# Side-chain replacements in an antibody Fv against a TrmB domain protein

The target is a transcription regulator TrmB N-terminal domain-containing protein from the Bacteria candidate phyla.

Target sequence: MTDRKIVTQLIKFGFTVPQAKLYLAGLKLGPELMARLSRQSSVRRTTAYYIMKELMRRGFFSMRKVGKRSYYIATNGKELFKMIRRREKLIKKLLPLLNKLK

Starting Fv, numbered sequentially along each chain: VH: QVQLQQSGAELMKPGASVKISCKATGYTSINYVIEWVKQRPGHGLEWIGEILPHRDATHYNEKFKGKATFTADKSSNTAYMQLSSLTSEDSAVYYCARNPLIPERSIFYWGQGTSVTVSS VL: DIKMTQSPSSMYASLGERVTITCKASQDISNKLNWFQQKPGKSPKTLIYRASTLADGVPSRFSGSGSGQDYSLTISSLEYEDMGIYYCLQSYSTDKTFGSGTKLEIK

The predicted pose of the binder on its target:
Amino acid sequence: MTDRKIVTQLIKFGFTVPQAKLYLAGLKLGPELMARLSRQSSVRRTTAYYIMKELMRRGFFSMRKVGKRSYYIATNGKELFKMIRRREKLIKKLLPLLNKLK
Amino acid sequence: QVQLQQSGAELMKPGASVKISCKATGYTSINYVIEWVKQRPGHGLEWIGEILPHRDATHYNEKFKGKATFTADKSSNTAYMQLSSLTSEDSAVYYCARNPLIPERSIFYWGQGTSVTVSS
Amino acid sequence: DIKMTQSPSSMYASLGERVTITCKASQDISNKLNWFQQKPGKSPKTLIYRASTLADGVPSRFSGSGSGQDYSLTISSLEYEDMGIYYCLQSYSTDKTFGSGTKLEIK
């Protein structure tokens, strides 16, 4: 019922539409194969693999193999919040230095 | 805090099967794997394999294919390992361990162990 | 399979002594290495994960180091409660492999 609302907020957070859809699918499904994530999110499989590389680089997914299969894990809200707090602390340290550049 | 409670010691006859349980309490996250480990007296630790309970995804050490079978009941947060066609070589302490899927916290949290003795 | 060569297989050390245990992997394992302690009659306990990160509740006298194929566990000042068997585990591969163990005894 609230999927469009969540996607809209994720776009405001800085996701593209496909990124937001894929991330939401990951949060709903838990650890999952790309085929199922692609189907749940309505993101084409080839696009999903491409987007996943970026989402993993940014810390919104991780990957774990079990046997020959790769399972993708969306970063849950608690861990997302911790990640943002770490970035806030970094900016606070950096801000005095940046302000001197002007 | 997560605790793993394993089923009690088993005294078994050769050729029988045994099923060891590993119940997680105090935490309900689905983002973990259960690792299974064998320890015979005088023989260090040996990795049997793992299960991702949320998806019933398994991976076995080749040495234990056909010997060990993993299952899980998500509703009770319990993983199982069945050992079949028991021989004296299967006499050991068997551990389960929880291994979180979060990349920065991928560490083992161990159960208390289950002793299996196969009499001749 | 990735082989883990752990040394020494056993050792004696005195209270307060610095102790080092090593594990060598047959290939680069990118710091995907855990150290465990097993005290007599107990289940294993995680000391170190990701080669150098101390697990919660583990005394600071324990430290892990290394990279690539070569890893070490160090106890800076040995205490009586440190007696037991120490194991490394690589988790780089989907087929996880333990070292053979190091029995640490106090003389």
């Amino acid at each position: 019922m609230t999927d469009r609302k969540i996607v809209t907020q994720l776009i405001k957070f800085g996701f593209t539409v496909p990124q937001a859809k894929l991330y939401l699918a990951g949060l709903k499904l838990g650890p999952e194969l790309m085929a199922r994530l692609s189907r749940q999110s309505s993101v084409r499989r080839t696009t999903a693999y491409y987007i996943m590389k970026e989402l993993m680089r940014r810390g919104f997914f991780s990957m774990r193999k079990v046997g020959k299969r790769s399972y993708y894990i969306a970063t849950n809200g608690k861990e997302l919040f911790k990640m943002i707090r770490r970035r806030e602390k970094l900016i606070k340290k950096l801000l005095p230095l940046l302000n001197k550049l002007k | 805090q997560v605790q793993l409670q394993q089923s009690g010691a088993e005294l078994m006859k050769p050729g029988a099967s045994v099923k060891i349980s590993c119940k997680a309490t105090g935490y309900t996250s689905i983002n973990y794997v259960i690792e299974w480990v064998k320890q015979r007296p005088g023989h260090g630790l040996e990795w049997i394999g793992e299960i991702l309970p949320h998806r019933d995804a398994t991976h076995y050490n080749e040495k234990f294919k056909g010997k060990a079978t993993f299952t899980a009941d998500k509703s009770s947060n319990t993983a199982y390992m069945q050992l079949s066609s028991l021989t004296s070589e299967d006499s050991a302490v068997y551990y389960c361990a929880r291994n979180p899927l979060i990349p920065e916290r991928s560490i083992f949290y161990w159960g208390q162990g289950t002793s299996v003795t196969v009499s001749s | 399979d990735i082989k883990m060569t752990q040394s020494p297989s056993s050792m004696y050390a005195s209270l307060g002594e610095r102790v080092t245990i090593t594990c060598k992997a047959s290939q680069d394992i990118s710091n995907k290495l855990n150290w465990f302690q097993q005290k007599p009659g107990k289940s294993p306990k995680t000391l170190i994960y990701r080669a150098s990160t101390l697990a919660d509740g583990v005394p600071s006298r324990f430290s892990g180091s290394g990279s690539g194929q070569d890893y070490s566990l160090t106890i800076s000042s040995l205490e009586y409660e440190d007696m037991g068997i120490y194991y490394c585990l690589q988790s780089y591969s989907t087929d996880k492999t333990f070292g053979s163990g190091t029995k640490l005894e106090i003389k």

All structures and binding outcomes here are computed predictions, with no affinity measurements behind them.

## Heavy Glu50Asp

Heavy Glu50, in CDR-H2, forms a salt bridge with target Arg64. Replacing it with aspartate is predicted to weaken binding severely, and the mutant has no reliable pose. The charge is conserved, so the likely problem is reach: aspartate is a methylene group shorter. The starting design remains the current lead.

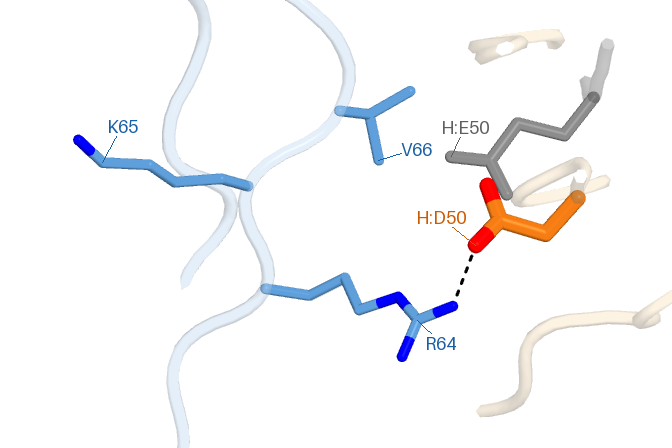
Heavy Glu50Asp beside target Arg64, Lys65 and Val66, with the old side chain gray, the new one orange and target residues blue. Throughout, dashed lines are the polar contacts of just the one model drawn; only those that persist from model to model count as bonds in the text.

## Light Lys96Tyr

Light Lys96, in CDR-L3, holds its positive charge close to that of target Arg64. With tyrosine here, the modelled interaction gets stronger. Tyr96 hydrogen-bonds to the arginine, while heavy Pro103 loses contact with target Ser62. Relief of charge repulsion is a plausible source of the gain, and this mutant becomes the current lead.

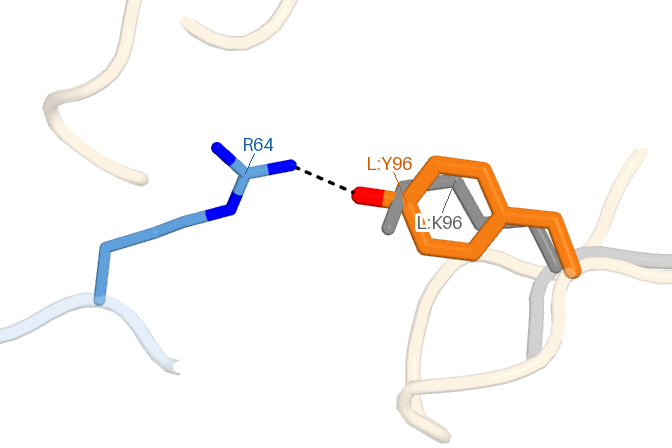
Light Lys96Tyr with target Arg64.

## Heavy His59Ser

Heavy His59, in CDR-H2, rests against target Val66 and Gly67. The serine mutant ranks about level with the current lead. Ser59 keeps the Val66 contact and gives up Gly67, which suggests that the imidazole ring contributes little. The replacement is not adopted at this step.

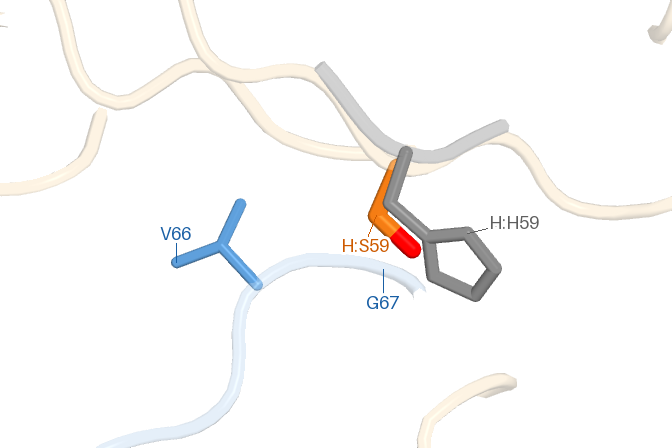
Heavy His59Ser with target Val66 and Gly67.

## Light Tyr96Phe

Phenylalanine removes the hydroxyl from light Tyr96, the hydrogen-bond partner of target Arg64. The replacement is predicted to be tolerated, with little change in rank. Phe96 only grazes the arginine, while heavy Asn31, Leu52 and Pro103 pick up contacts with target Ile73, Pro31 and Ser62, respectively. The earlier gain therefore probably owes more to removing lysine than to adding a hydrogen bond. Tyrosine stays.

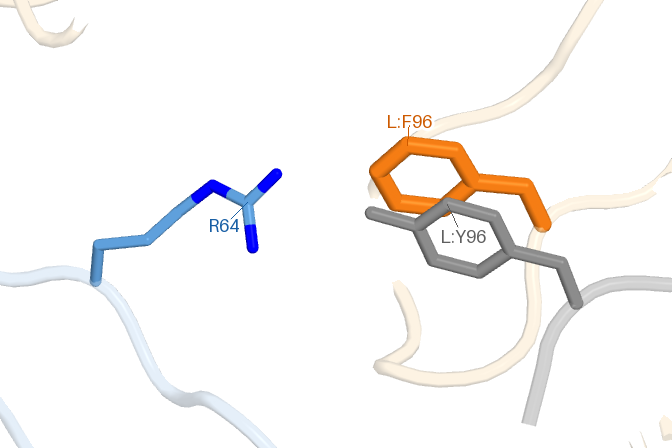
Light Tyr96Phe with target Arg64.

## Heavy Leu52Arg

Heavy Leu52, in CDR-H2, lies against target Tyr71 and is replaced with arginine. The mutant ranks far lower, and its placement on the target is uncertain. A long, charged side chain may be hard to fit against this largely nonpolar strand surface, especially with target Arg64 nearby. Leucine is kept.

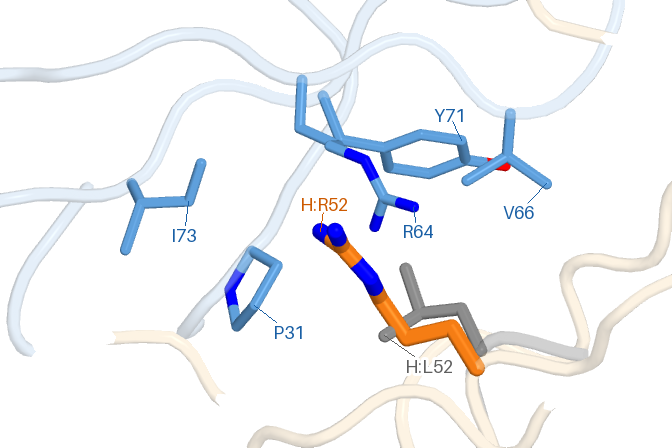
Heavy Leu52Arg, overlaid on the earlier pose, with target Pro31, Arg64, Val66, Tyr71 and Ile73.

## Heavy Arg55Met, heavy Arg105Lys and light Thr94Ile

Heavy Arg55 hydrogen-bonds to the backbone of target Leu29 and Pro31, pairs with Glu32 and leans on Tyr71. Heavy Arg105 forms a salt bridge with target Glu79, and light Thr94 touches target Lys65. Together, the replacements are predicted to be highly damaging and are discarded.

Met55 lies against Glu32 and Tyr71 but makes none of arginine's polar bonds. Lys105 preserves the salt bridge, and Ile94 touches target Gly67 as well as Lys65. The lost bonds are conspicuous, but the cost cannot be assigned to any single replacement.

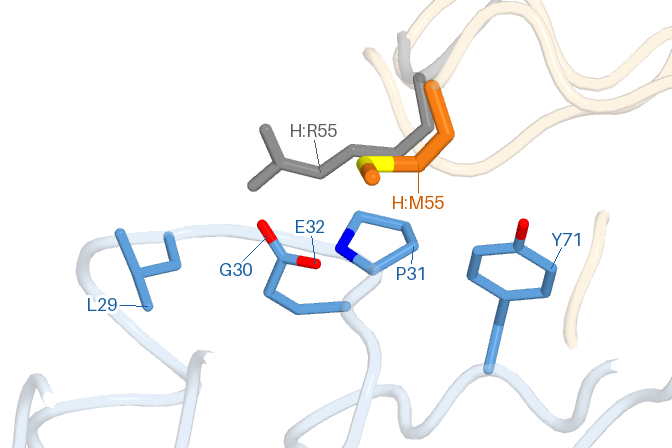
Heavy Arg55Met with target Leu29, Gly30, Pro31, Glu32 and Tyr71.

## Heavy Leu101Phe, Ile102Asn and Arg105Phe

In CDR-H3, heavy Leu101 nestles against target Pro31, Arg64 and Ile73, heavy Ile102 just brushes Ser62 and Ile73, and heavy Arg105 pairs with Glu79. The combined mutant ranks worse, leaving the current lead in place.

Phe101 extends to target Val66 and Tyr71 and makes a backbone hydrogen bond to Arg64, while Asn102 hydrogen-bonds to Ser62 and Glu79. Phe105 rests on Glu79 and Lys82 without a salt bridge, and heavy Ile30 leaves target Pro31. The added contacts may fail to repay the lost ion pair or the crowding from a larger ring.

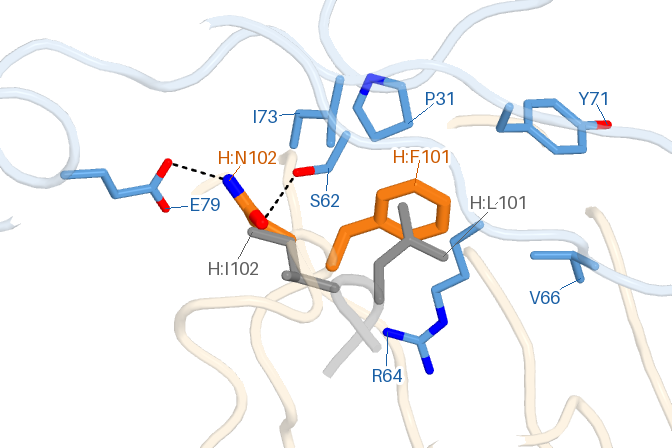
Heavy Leu101Phe and Ile102Asn with target Pro31, Ser62, Arg64, Val66, Tyr71, Ile73 and Glu79.

## Heavy Leu52Asp, heavy Arg55Asp and light Tyr96Pro

Heavy Leu52 and Arg55 both touch target Tyr71, with Arg55 also bonding to the Leu29–Glu32 stretch, and light Tyr96 hydrogen-bonds to target Arg64. With all three replaced, the modelled interaction gets much weaker and no dependable pose emerges. Aspartates could disrupt the nonpolar packing and repel target Glu32, and proline could distort CDR-L3, but these effects cannot be separated. None of the replacements is kept.

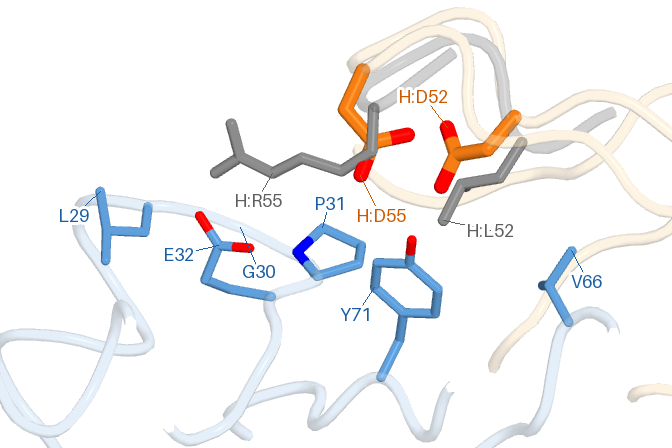
Heavy Arg55Asp and Leu52Asp, overlaid on the earlier pose, with target Leu29, Gly30, Pro31, Glu32, Val66 and Tyr71.

## Heavy Ile102Pro

Heavy Ile102 makes only glancing contact with target Ser62 and Ile73. Proline in its place is predicted to strengthen binding. Pro102 settles against target Ser62 and Arg64, and heavy Pro103 and Glu104 now reach target Glu79, although Glu104 brings a like charge close to it. Proline restricts the backbone and may hold CDR-H3 in a shape that suits the target strand. This mutant becomes the current lead.

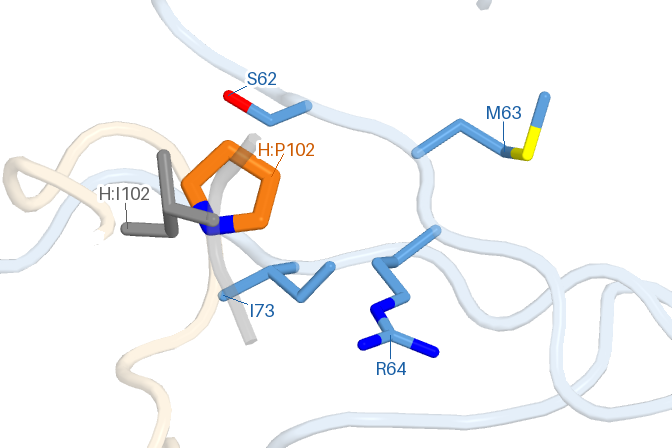
Heavy Ile102Pro with target Ser62, Met63, Arg64 and Ile73.

## Heavy Val33Glu, Glu35Asp and Pro102Glu

These positions all surround target Arg64: heavy Val33 and Pro102 lie against it, and heavy Glu35 forms a salt bridge with it. Pro102 also touches target Ser62. The mutant ranks far below the current lead and is dropped, with no trustworthy pose to inspect. Extra acid near an arginine might seem attractive, but these replacements remove nonpolar packing, shorten an existing partner and probably crowd negative charges together.

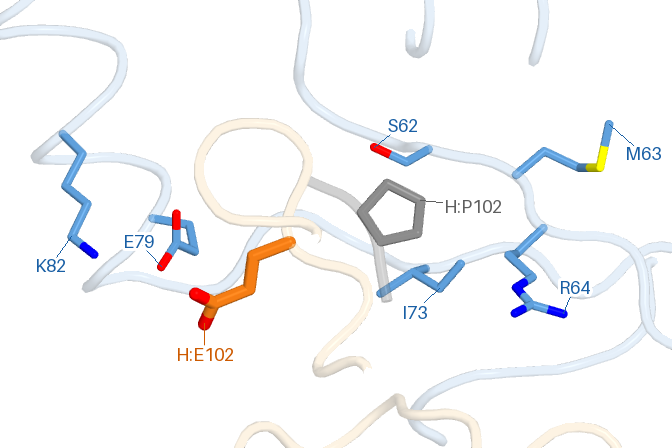
Heavy Pro102Glu, overlaid on the earlier pose, with target Ser62, Met63, Arg64, Ile73, Glu79 and Lys82.

## Heavy Arg55Val, heavy His59Ser and light Asp95Pro

Heavy Arg55 bonds to target Leu29, Pro31 and Glu32 and touches Tyr71, while heavy His59 covers target Val66 and Gly67. Light Asp95 has no persistent target contact. The combination is predicted to be advantageous and becomes the current lead.

Val55 retains only Tyr71, Ser59 only Val66, and Pro95 still makes no lasting contact. Heavy His54 gains packing against target Gly30 and Pro31, while light Thr94 leaves target Lys65 and light Tyr96 loses its hydrogen bond to Arg64. These contacts do not readily explain the gain. His59Ser was neutral alone in an earlier lead, so Val55 or Pro95 may be helping, perhaps through loop shape. Arg55's polar bonds are evidently dispensable in this setting, which cautions against blaming their loss for the Arg55Met mutant's result.

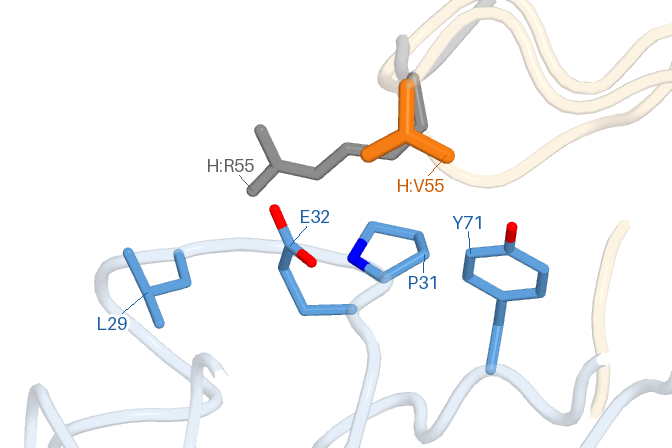
Heavy Arg55Val with target Leu29, Pro31, Glu32 and Tyr71.

## Heavy Leu101Asp

Aspartate replaces heavy Leu101, which sits against target Pro31, Arg64 and Ile73. Predicted binding weakens sharply. Asp101 finds no stable partner, heavy Pro102 comes away from target Ser62 and Arg64, and heavy Leu52 touches target Pro31 in place of heavy Ile30. The site seems to need nonpolar filling, which a carboxylate cannot provide despite the neighboring arginine. Leucine stays.

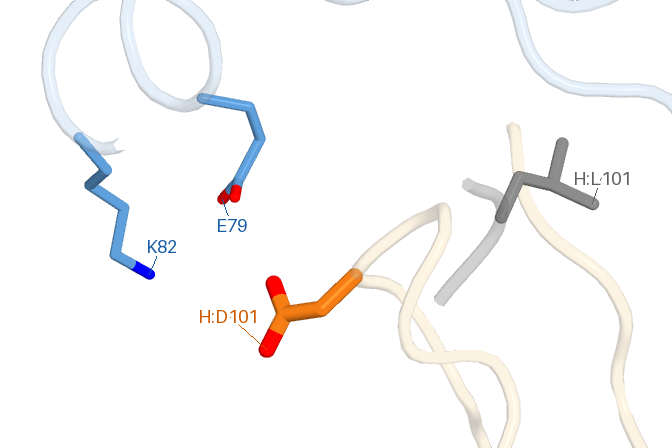
Heavy Leu101Asp with target Glu79 and Lys82, the earlier binder overlaid on the new pose.

## Heavy Ser59Lys, Asn99Asp and Glu104His

Heavy Ser59 touches target Val66, while heavy Asn99 and Glu104 are at the fringes of target Arg64 and Glu79, respectively. Replacing them together gives a mutant that ranks much worse and cannot be placed with confidence. Each replacement alters charge, and Asp99 may overload the acidic surroundings of Arg64, but the cause is unresolved. The current lead is unchanged.

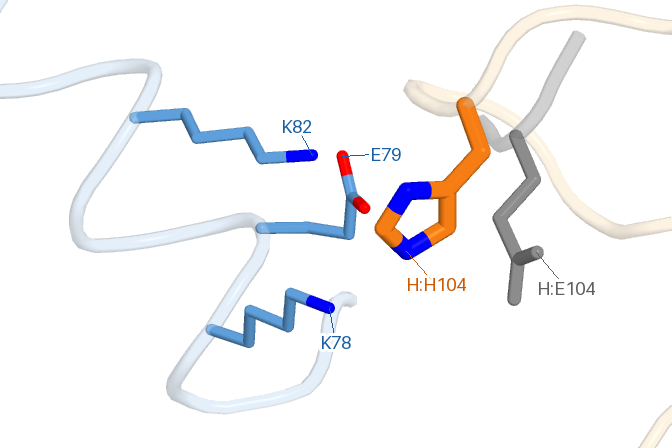
Heavy Glu104His, overlaid on the earlier pose, with target Lys78, Glu79 and Lys82.

## Heavy Leu101Tyr

Tyrosine puts a phenolic ring where heavy Leu101 meets target Pro31, Arg64 and Ile73. This is predicted to be severely damaging, and the model offers no convincing pose. The rigid ring and its hydroxyl probably exceed the space that leucine fills, and the replacement is not kept.

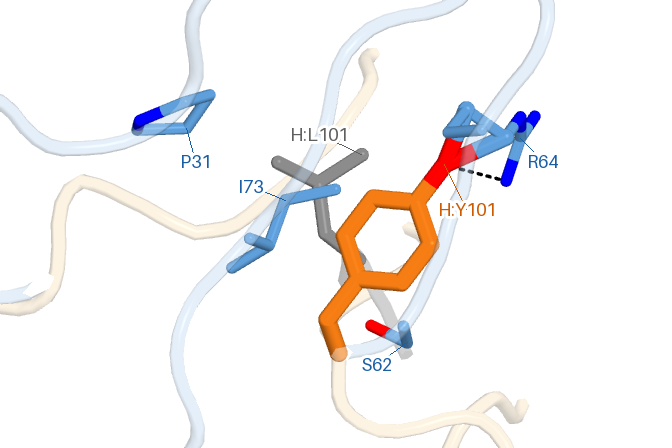
Heavy Leu101Tyr with target Pro31, Ser62, Arg64 and Ile73.

## Heavy Thr58Ser, Leu101Asn and Pro103Thr

Heavy Thr58 skims target Val66 and Gly67, heavy Leu101 occupies its site by Pro31, Arg64 and Ile73, and heavy Pro103 rests on Glu79. The modelled interaction becomes far weaker with these replacements, and the pose is undetermined. A polar Asn101 would fit the pattern seen with aspartate, though a looser CDR-H3 without Pro103 could also contribute. The mutant is set aside.

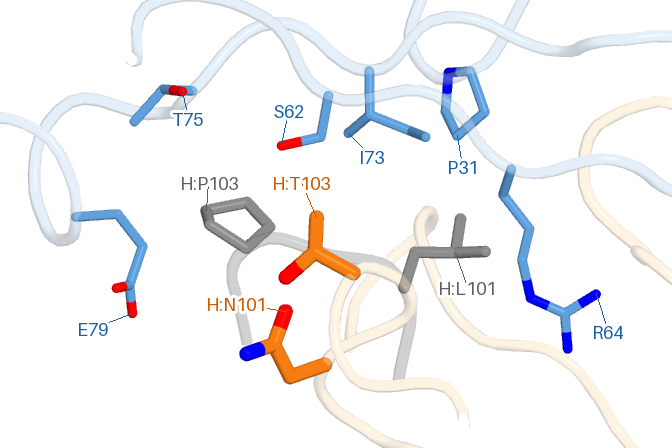
Heavy Leu101Asn and Pro103Thr, overlaid on the earlier pose, with target Pro31, Ser62, Arg64, Ile73, Thr75 and Glu79.

## Heavy Leu101Phe

Phenylalanine, this time alone, replaces heavy Leu101 against target Pro31, Arg64 and Ile73. The mutant ranks much lower. Phe101 keeps those partners and adds target Tyr71, and both it and heavy Pro100 make backbone hydrogen bonds to Arg64. However, heavy Pro102 leaves Arg64, heavy Pro103 shifts from target Glu79 to Met63 and Arg64, and heavy His54 loses target Gly30. The ring appears to fit only by displacing its neighbors, so hydrophobicity alone seems insufficient. Leucine is retained.

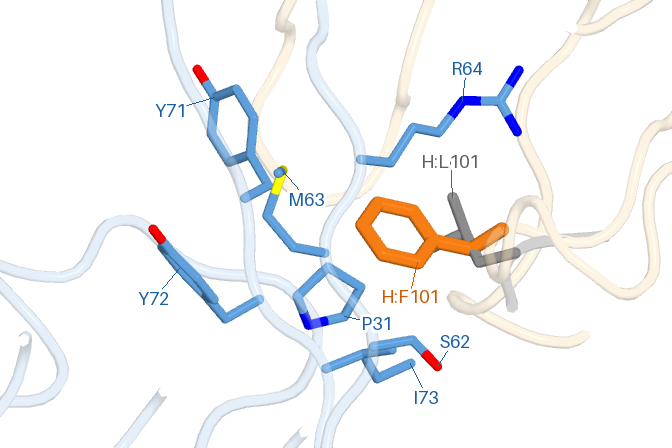
Heavy Leu101Phe with target Pro31, Ser62, Met63, Arg64, Tyr71, Tyr72 and Ile73.

## Heavy Pro102Thr

In the current lead, heavy Pro102 lies against target Ser62, Arg64 and Ile73. Threonine here is predicted to weaken binding greatly. Thr102 holds no consistent contact and heavy Pro103 loses target Glu79, although light Tyr96 regains its hydrogen bond to Arg64. Like the original isoleucine, threonine is beta-branched and lacks the ring that probably sets this loop's shape. Proline stays.

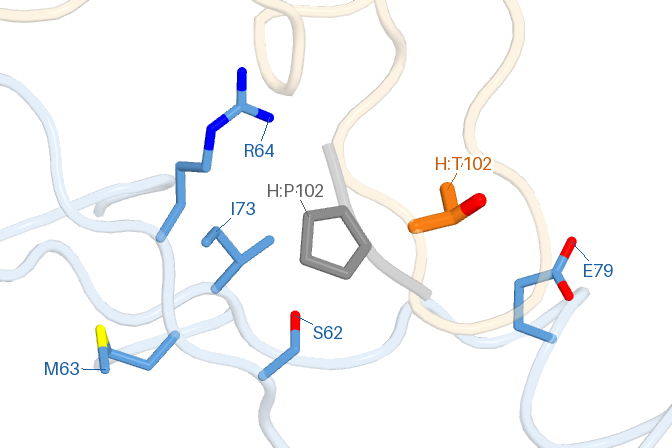
Heavy Pro102Thr with target Ser62, Met63, Arg64, Ile73 and Glu79.

## Heavy Asn31Gln, Glu50Asp and Ser59Asn

Heavy Asn31 touches target Pro31, heavy Glu50 pairs with target Arg64, and heavy Ser59 meets target Val66. The combined mutant ranks far worse and is not carried forward.

Gln31 still touches Pro31 and Asn59 moves to target Gly67, but Asp50 loses the salt bridge and merely grazes Val66. Heavy Ile30 and Pro102 also lose their packing, despite new hydrogen bonds from heavy His54 and Pro100. Glu50Asp was predicted to be damaging alone, making it the likeliest cause.

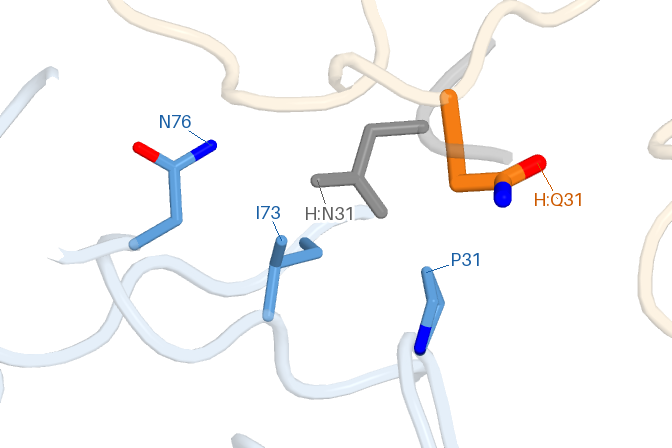
Heavy Asn31Gln with target Pro31, Ile73 and Asn76.

## The resulting design

The best design overall carries heavy Arg55Val, His59Ser and Ile102Pro with light Asp95Pro and Lys96Tyr. It ranks far higher than the starting Fv, and its interface is predicted with confidence.

Final sequence: VH: QVQLQQSGAELMKPGASVKISCKATGYTSINYVIEWVKQRPGHGLEWIGEILPHVDATSYNEKFKGKATFTADKSSNTAYMQLSSLTSEDSAVYYCARNPLPPERSIFYWGQGTSVTVSS VL: DIKMTQSPSSMYASLGERVTITCKASQDISNKLNWFQQKPGKSPKTLIYRASTLADGVPSRFSGSGSGQDYSLTISSLEYEDMGIYYCLQSYSTPYTFGSGTKLEIK

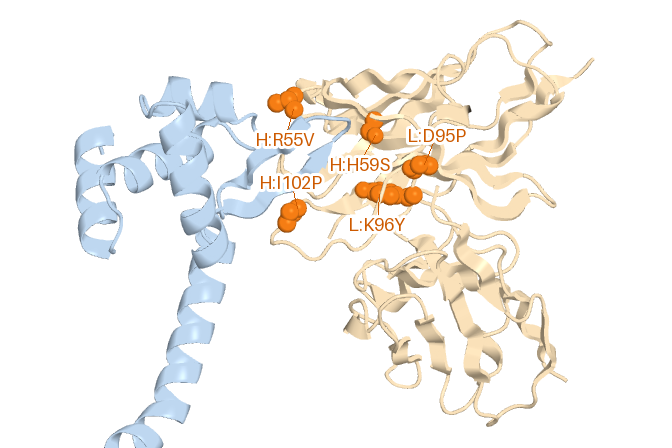
The whole final complex, with the target pale blue, the binder pale orange and side chains that differ from the start as orange spheres.

## What the target asks of a binder

The predictions favor an interface centered on target Arg64, with salt bridges from heavy Glu35 and Glu50 and packing from heavy Val33. Position 50 appears to need glutamate's full length. At light 96, an uncharged aromatic residue is preferred to lysine, and its hydrogen bond seems optional.

In CDR-H3, the models favor leucine at heavy 101, against target Pro31, Arg64 and Ile73, and proline at heavy 102, against Ser62, Arg64 and Ile73, with Pro103 resting on Glu79. In CDR-H2, heavy Leu52, Val55 and Ala57 provide a nonpolar surface for the target's Val66–Tyr71 patch, and serine suffices at heavy 59. Heavy Ile30, Asn31 and His54 cover target Pro31, with His54 also hydrogen-bonding to the Leu29 backbone. Heavy Val55 and light Pro95 are supported only as part of a combination.

The predictions argue against charge at heavy 52, aromatic or polar residues at heavy 101, loss of the proline at heavy 102 and a shorter acid at heavy 50. Mutants that add further acids around Arg64 also rank poorly, though only in combinations. On this surface, a close fit appears to count for more than additional contacts.